Designing an antibody Fv against the Paenibacillus UPF0102 protein FPZ44_13585

This site on the UPF0102 protein FPZ44_13585 poses a problem of mixed chemistry. A helix and neighboring strands present charged, polar and hydrophobic groups side by side, so a binder must cover the greasy patches while replacing the hydrogen bonds that polar groups otherwise make with water.

Target sequence: MTERKPSSTRGVQRNRREMGKQAEQQAEQYITRIGWTIVARNWRCRQGELDLIARDGEWWVFIEVRSRTEGGSFGTAREAIDIRKQQQVRVIVEQYIHRYRLYEAKIRCDAIIITYPRQGDASSELEHIAHAF

Starting Fv: VH: QVQLVQSGAEVKKPGASVKVSCKASGYTFTHHFMNWMRQAPGQGLEWMGWIDANQGRTTYADKFQGRVTFTLDTSISTAYMELSRLRSDDTAVYYCARESYLNKRPVFIIDIWGQGTLVTVSS VL: DVVMTQSPLSLPVTLGQPASISCRSSQSLVYSDGKNYLHWYLQKPGQSPQLLIYLASNRFSGVPDRFSGSGSGTDFTLKISRVEAEDVGVYYCMQMIGATSTFGQGTKLEIK

The two are predicted to dock like this:
């Protein structure tokens, strides 16, 4: 009888996926706290997925959620959403507009950056970047 | 250490305005909401609203809409609450308090409070 | 507006005896995640409020296990199994389910 060790790569990927889900939960609670209406979560089309879609009055706000660990290898805005990801998101947003015929709606794309502390019990921090791209 | 230090007590006449300051230290000021509460002598806590220190967005409780204004000076990590057209029943201790996300529980809560500022409104 | 109603408003208790405080909301405090967005605070004499219980039933860090919270939807209870002298103060429930927050009127606990 030999016990198989889980891959260290699988452990790291599982940890990042769990942190990403936790960040999306925080972002959703933040959006509710500021009084916006959540329209959709993880909206999918053939081109990809949008994390959160919300209404702020007349605005349709498409929200990308990113997470990082404090003191990590990534910067805030530059490391969170690069130009290629911004273009991918824009394509998916255009699919949403076509699907729901939002051709005259006010549209914006925001980013929410969640920073987790290195000390496990400290609160996470949230940065909301309006009109991020 | 996370700390909120408020300005000193004020005595005002009816019809005047008051502006209470709340200086934050020990955390990233622009990553949290600041809530404001008040407590009249011998009475309970009353939530007045919040300001998003990042975006400047505000929400005011209906009772205070039109009389209260929250502002920021992010260069000195300071939040302000201004209450206008003061009445005698505005006599209270005013508190600022930080709103934080407890990531392992998970939830937004109001976790750190200032020491309070007594505002007395008398003729 | 969500209205929060506490009872009793005054609660004299003999040391070592249990205490129970009720809080009722005018609307359900259950969010789409199934959690109750109701928190309990204690304001000791001369002090600022401090968090005791979050999400109806979870003790905040450093809170003694004689404090417990329960309830769901619109009806919530804070219990102290054995009251100690340091428990004197005013207890508040507070809702944070949406964009606004509301405190109950407070329950003043005192030793008789």
């Amino acid at each position: 009888m030999t016990e198989r060790k889980p891959s260290s790569t699988r452990g790291v990927q599982r940890n990042r996926r769990e942190m990403g889900k936790q960040a999306e939960q925080q972002a959703e609670q933040y959006i509710t706290r500021i009084g916006w209406t959540i329209v959709a979560r993880n909206w999918r089309c053939r081109q990809g997925e949008l994390d959160l879609i919300a209404r702020d009055g007349e605005w349709w706000v498409f929200i990308e959620v990113r997470s990082r660990t404090e003191g990590g290898s990534f910067g805030t805005a530059r490391e969170a959403i690069d130009i290629r990801k911004q273009q991918q998101v824009r394509v998916i947003v255009e699919q949403y507009i076509h699907r729901y015929r939002l051709y005259e709606a006010k549209i914006r794309c925001d980013a929410i950056i969640i920073t987790y502390p290195r000390q496990g019990d400290a609160s996470s921090e949230l940065e909301h970047i309006a009109h991020a791209f | 250490q996370v700390q909120l230090v408020q300005s000193g007590a004020e005595v005002k006449k009816p019809g005047a305005s008051v502006k209470v300051s709340c200086k934050a230290s020990g955390y990233t000021f622009t990553h949290h909401f600041m809530n404001w509460m008040r407590q009249a002598p011998g009475q309970g806590l009353e939530w007045m609203g919040w300001i998003d220190a990042n975006q400047g967005r505000t929400t005011y409780a209906d009772k205070f809409q039109g009389r209260v204004t929250f502002t920021l000076d992010t260069s000195i990590s300071t939040a302000y609450m201004e209450l206008s057209r003061l009445r005698s029943d505005d006599t209270a201790v005013y508190y600022c308090a930080r709103e934080s996300y407890l990531n392992k529980r998970p939830v937004f809560i109001i976790d750190i409070w200032g020491q309070g500022t007594l505002v007395t409104v008398s003729s | 507006d969500v209205v929060m109603t506490q009872s009793p408003l005054s609660l004299p208790v003999t040391l070592g005896q249990p205490a129970s405080i009720s809080c009722r909301s005018s609307q359900s405090l259950v969010y789409s995640d199934g959690k109750n967005y109701l928190h309990w605070y204690l304001q000791k004499p001369g002090q600022s409020p401090q968090l005791l219980i979050y999400l109806a039933s979870n003790r905040f860090s450093g809170v003694p296990d004689r404090f417990s919270g329960s309830g769901s939807g619109t009806d919530f209870t804070l219990k102290i199994s054995r009251v100690e002298a340091e428990d004197v103060g005013v207890y508040y429930c507070m809702q944070m389910i949406g964009a606004t927050s509301t405190f109950g009127q407070g329950t003043k606990l005192e030793i008789k």

Every complex here is a computed model, and every outcome a prediction rather than a measurement. H: and L: mark the binder's heavy and light chains, unprefixed residues belong to the target, and numbering is sequential along each chain.

At the start, H:Asn35, H:Glu99 and CDR-L3 surround Arg33 on the helix, while CDR-H1 and CDR-H2 meet the strand from Glu125 to His128. Each step makes swaps in the incumbent, the best design so far.

Step 1. With H:R57K + H:K104S, the binder is predicted to grip the target worse. In the incumbent, H:Arg57 in CDR-H2 forms a salt bridge with Asp56, and H:Lys104 in CDR-H3 rests against Gly120. Lysine keeps arginine's charge but not its geometry, and serine is short. The variant has no reliable pose, so either swap could be responsible. Both are dropped.

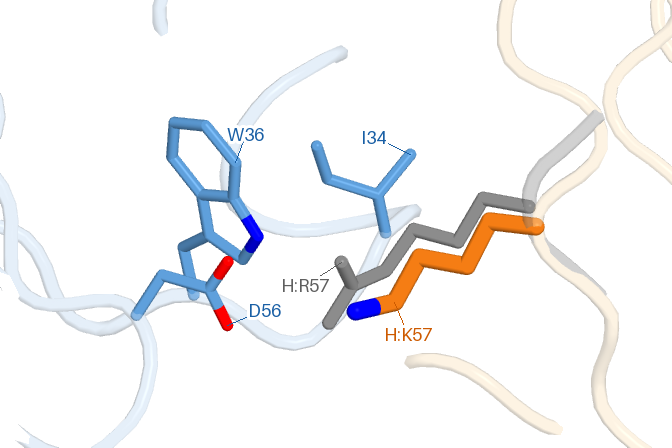
H:R57K near Ile34, Trp36 and Asp56, with the old side chain gray, the new one orange and target residues blue. The close-ups each come from a single predicted structure, whose polar contacts are dashed; some don't hold up in repeat predictions, and the text doesn't count them.

Step 2. Were the binder to take on H:Q55W + H:R57H, the expected result would be a large loss of binding. H:Gln55 in CDR-H2 lies against His128 and hydrogen-bonds to its backbone. Bulky tryptophan may disrupt that bond, and mostly neutral histidine is a poor partner for Asp56, but the model is too uncertain to confirm either idea. The incumbent stays.

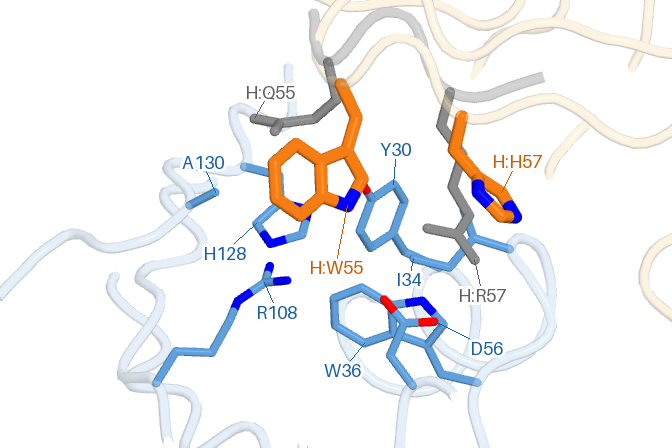
H:Q55W + H:R57H, with Tyr30, Asp56, Arg108 and His128.

Step 3. The binder is changed by H:Q55F. What follows for predicted binding is impairment. Phenylalanine still touches His128 but cannot bond to its backbone, and H:Tyr101 loses contact with Gln29. Packing alone apparently does not replace the amide's hydrogen bond, and glutamine is kept.

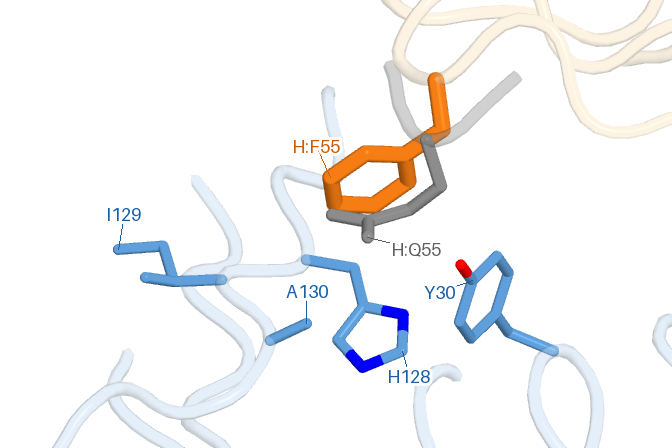
H:Q55F beside Tyr30, His128, Ile129 and Ala130.

Step 4. The L:M96W + L:G98Q variant is modelled to bind far less tightly than the incumbent. In CDR-L3, L:Met96 only grazes Arg33, while the backbone of L:Gly98 hydrogen-bonds to it. Two larger side chains plausibly crowd this arginine, although no dependable pose emerges. Neither is retained.

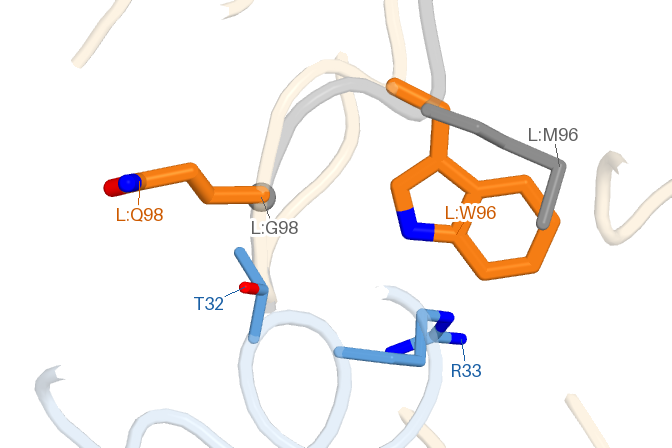
L:M96W + L:G98Q with Thr32 and Arg33.

Step 5. For H:R57V + H:N103L, the predicted effect is strongly unfavorable. Valine cannot form the salt bridge to Asp56, and leucine replaces a polar CDR-H3 residue lying against Tyr116 and Ser124. The variant cannot be placed with confidence, and the two effects remain entangled. The starting design stands.

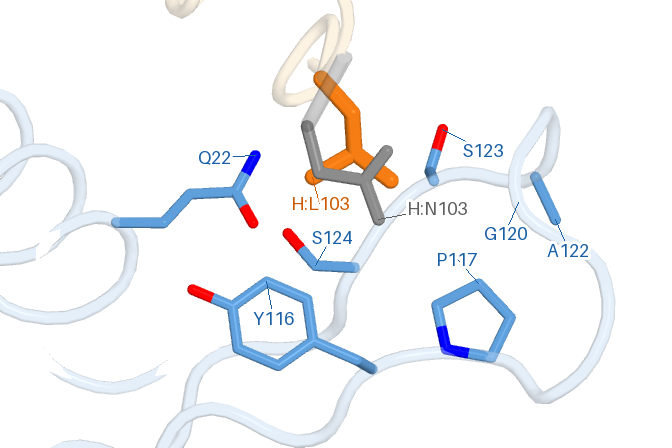
H:N103L among Gln22, Tyr116, Pro117 and Ser124.

Step 6. With H:H32Y + H:F108I, the binder is predicted to grip better. H:His32 in CDR-H1 scarcely reaches Ser123 and Glu125, whereas tyrosine lies against Glu125 and hydrogen-bonds to the Ser124 backbone. In CDR-H3, H:Phe108 covers Gln29 and Tyr30; isoleucine instead touches Arg33 and bonds to Gln29 through its own backbone. Nearby contacts shift, and L:Ala99 loses its bond to Arg33. Either swap may supply the gain, and both enter the new incumbent.

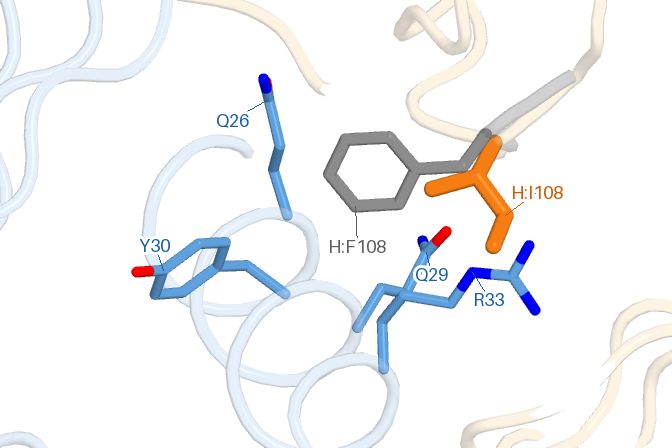
H:F108I with Gln26, Gln29, Tyr30 and Arg33.

Step 7. Were the binder to adopt L:M96E + L:S101A, a large loss of binding would be expected. Alanine lacks the hydroxyl through which L:Ser101 bonds to Arg33. Glutamate, replacing a methionine at that arginine's edge, might be costly to bury despite its complementary charge. Without a trustworthy pose this remains conjecture. The pair is discarded.

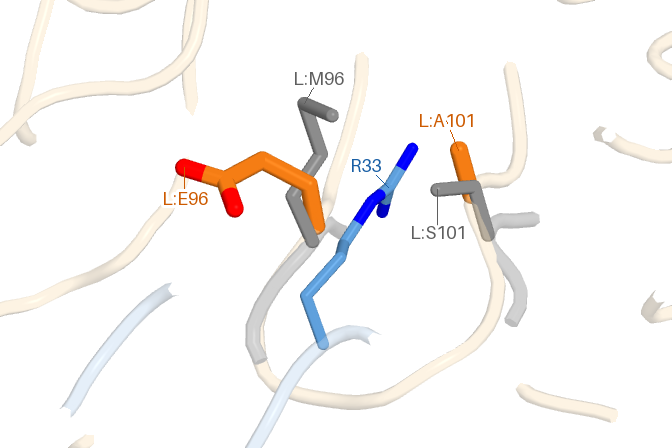
L:M96E + L:S101A around Arg33.

Step 8. The binder is changed by H:H31L + L:Y31K, with essentially no net effect on predicted binding. In CDR-H1, leucine keeps histidine's packing against Glu125 and Glu127 but loses the Leu126 contact and the Glu125 hydrogen bond. In CDR-L1, tyrosine's bonds to Glu28 and Thr32 give way to a lysine that just brushes Thr32. These losses do not explain the even outcome. The incumbent is unchanged.

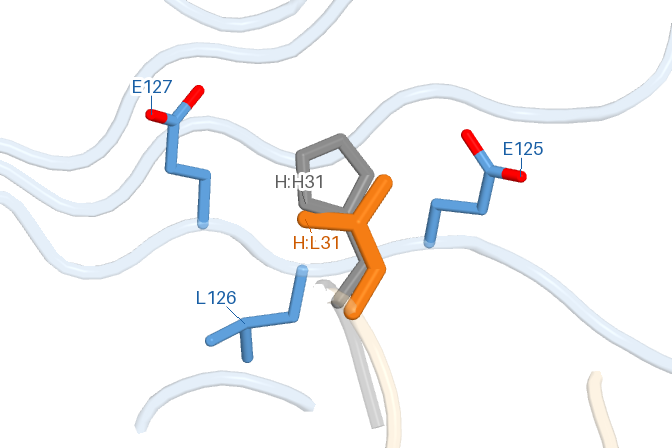
H:H31L beside Glu125, Leu126 and Glu127.

Step 9. The H:N103Q + L:S101D variant is computed to bind far less tightly than the incumbent. Glutamine trades contact with Pro117 for Tyr116 and bonds to the Gly120 backbone. Aspartate turns serine's hydrogen bond with Arg33 into a salt bridge. However, hydrogen bonds vanish between L:Thr100 and Arg33, H:Tyr101 and Ser124, and H:Asp111 and Ser123, perhaps outweighing the new charge pair. Both swaps are dropped.

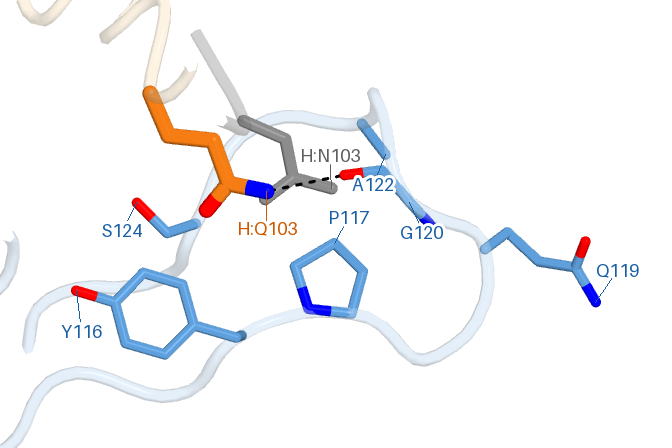
H:N103Q near Tyr116, Pro117, Gly120 and Ser124.

Step 10. For H:H31R, the predicted effect is favorable. Arginine gives up histidine's Glu125 hydrogen bond and Leu126 contact, but lies along Glu125 and Glu127 and forms a salt bridge with the latter. Hydrogen bonds around Ser123 also change partners. A long, positive side chain seems well suited to this acidic strand, and the variant becomes the incumbent.

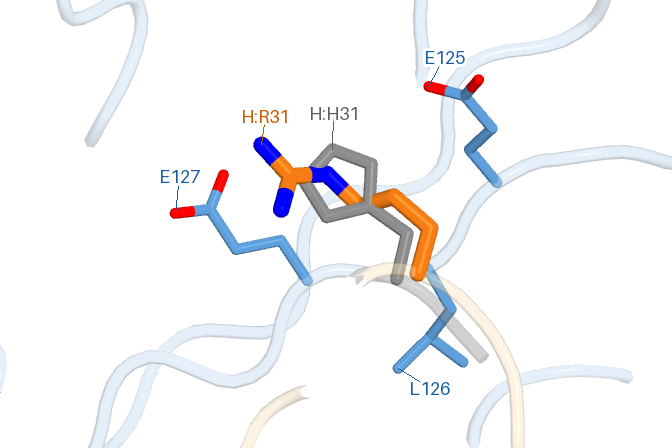
H:H31R beside Glu125, Leu126 and Glu127.

Step 11. With H:P106T, the modelled grip is worse. H:Pro106 in CDR-H3 rests on Gln22, Gln25 and Gln26 of the helix. Threonine keeps only Gln22, though its backbone gains a hydrogen bond to Gln29, and H:Tyr32 stops packing against Ser124. Here the new bond apparently fails to repay the lost packing, so the incumbent stays.

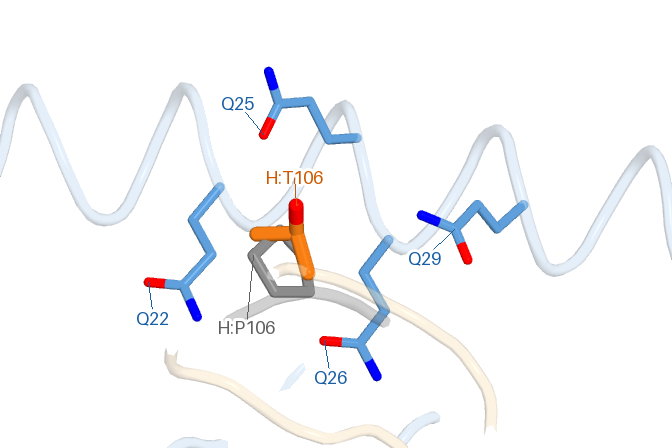
H:P106T with Gln22, Gln25, Gln26 and Gln29.

Step 12. Were the binder to take on H:F33I + H:P106T, the predicted result would be improved binding. H:Phe33 in CDR-H1 touches Tyr30, Arg33 and Ile34; isoleucine touches only Tyr30, while H:Asp52 gains packing and a hydrogen bond with that tyrosine. H:Thr106 again bonds to Gln29, but now rests on Gln25 and Gln26. Since threonine alone is unfavorable, isoleucine helps in its company, perhaps by letting the helix settle differently. Isoleucine alone is untested. Both swaps are carried forward.

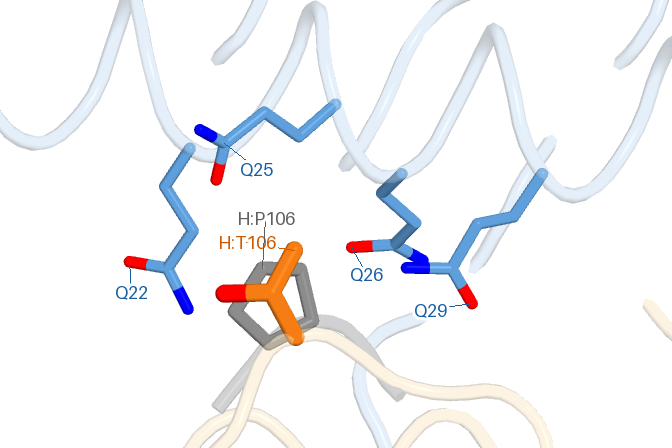
H:P106T shown against Gln22, Gln25, Gln26 and Gln29.

Step 13. The binder is changed by H:R57N, and predicted binding is impaired. Arginine lies against Trp36 and pairs with Asp56, despite the nearby positive charge of Arg108. Asparagine merely skims Ile34, and H:Tyr32 and H:Tyr101 lose strand contacts. This single swap suggests that arginine's reach and charge outweigh any repulsion, and it remains.

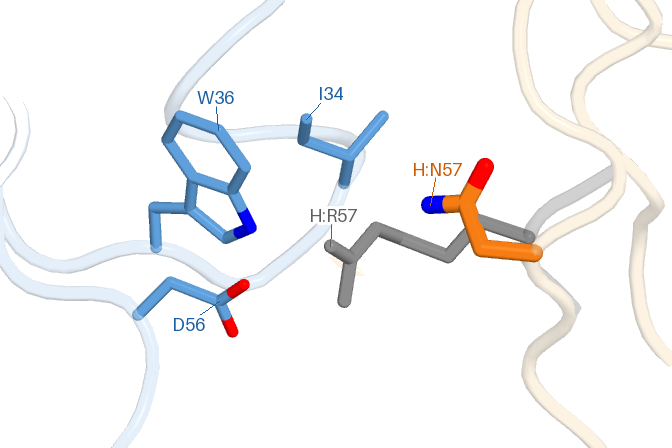
H:R57N near Ile34, Trp36 and Asp56.

Step 14. The H:Q55Y + L:S101E variant is predicted to bind far less tightly than the incumbent. Tyrosine touches His128 and Ala130 but forfeits glutamine's bond to the His128 backbone. Glutamate replaces serine's hydrogen bond to Arg33 with packing and a salt bridge. Arg33 gains other contacts too, so the contacts poorly explain the size of the loss. Neither swap is kept.

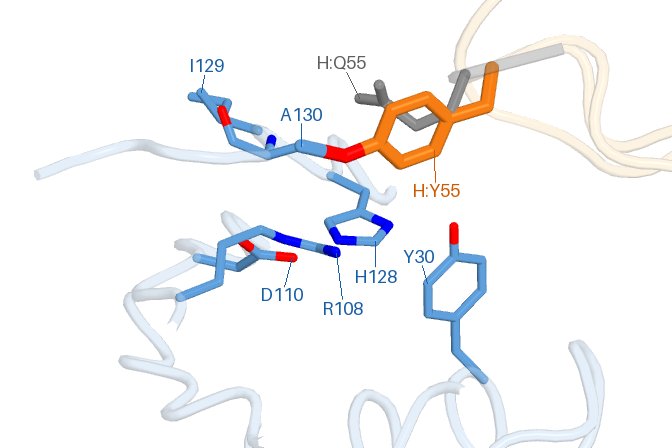
H:Q55Y among Tyr30, Arg108, His128 and Ala130.

The best design comes from step 12 and carries H:H31R + H:H32Y + H:F33I + H:P106T + H:F108I. Its interface is confidently modelled, and it is predicted to bind far better than the start.

Final Fv: VH: QVQLVQSGAEVKKPGASVKVSCKASGYTFTRYIMNWMRQAPGQGLEWMGWIDANQGRTTYADKFQGRVTFTLDTSISTAYMELSRLRSDDTAVYYCARESYLNKRTVIIIDIWGQGTLVTVSS VL: DVVMTQSPLSLPVTLGQPASISCRSSQSLVYSDGKNYLHWYLQKPGQSPQLLIYLASNRFSGVPDRFSGSGSGTDFTLKISRVEAEDVGVYYCMQMIGATSTFGQGTKLEIK

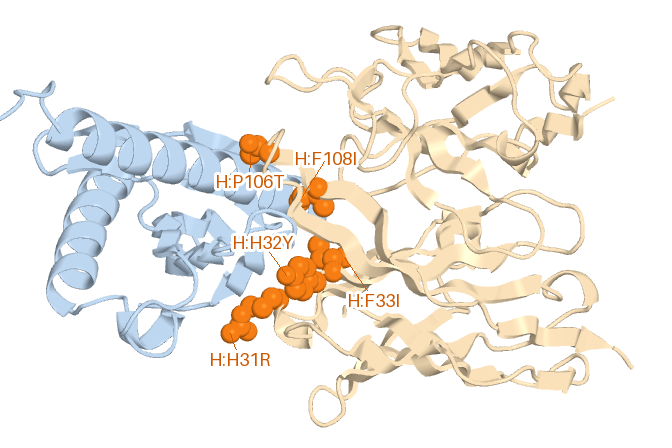
The final complex, with the target pale blue, the binder pale orange and side chains that differ from the start as orange spheres.

What does this target want? Along the strand, the predictions favor a long cation, H:Arg31, at Glu127 and an amide, H:Gln55, at the His128 backbone, with H:Arg57 reaching Asp56 nearby. They also favor H:Tyr32 at Ser124 together with H:Ile108 on the helix, and the branched pair H:Ile33 and H:Thr106 at Tyr30 and the helical glutamines. Each of these pairs is best taken as a unit.

Around Arg33, the predictions favor preserving H:Asn35, H:Trp50, H:Glu99 and a CDR-L3 with L:Met96, small L:Gly98 and neutral L:Ser101. Every variant adding bulk or acid to that loop fares far worse, though always with two swaps at once. The predictions likewise discourage aromatic rings in place of H:Gln55, shorter replacements for H:Arg57, and H:P106T on its own.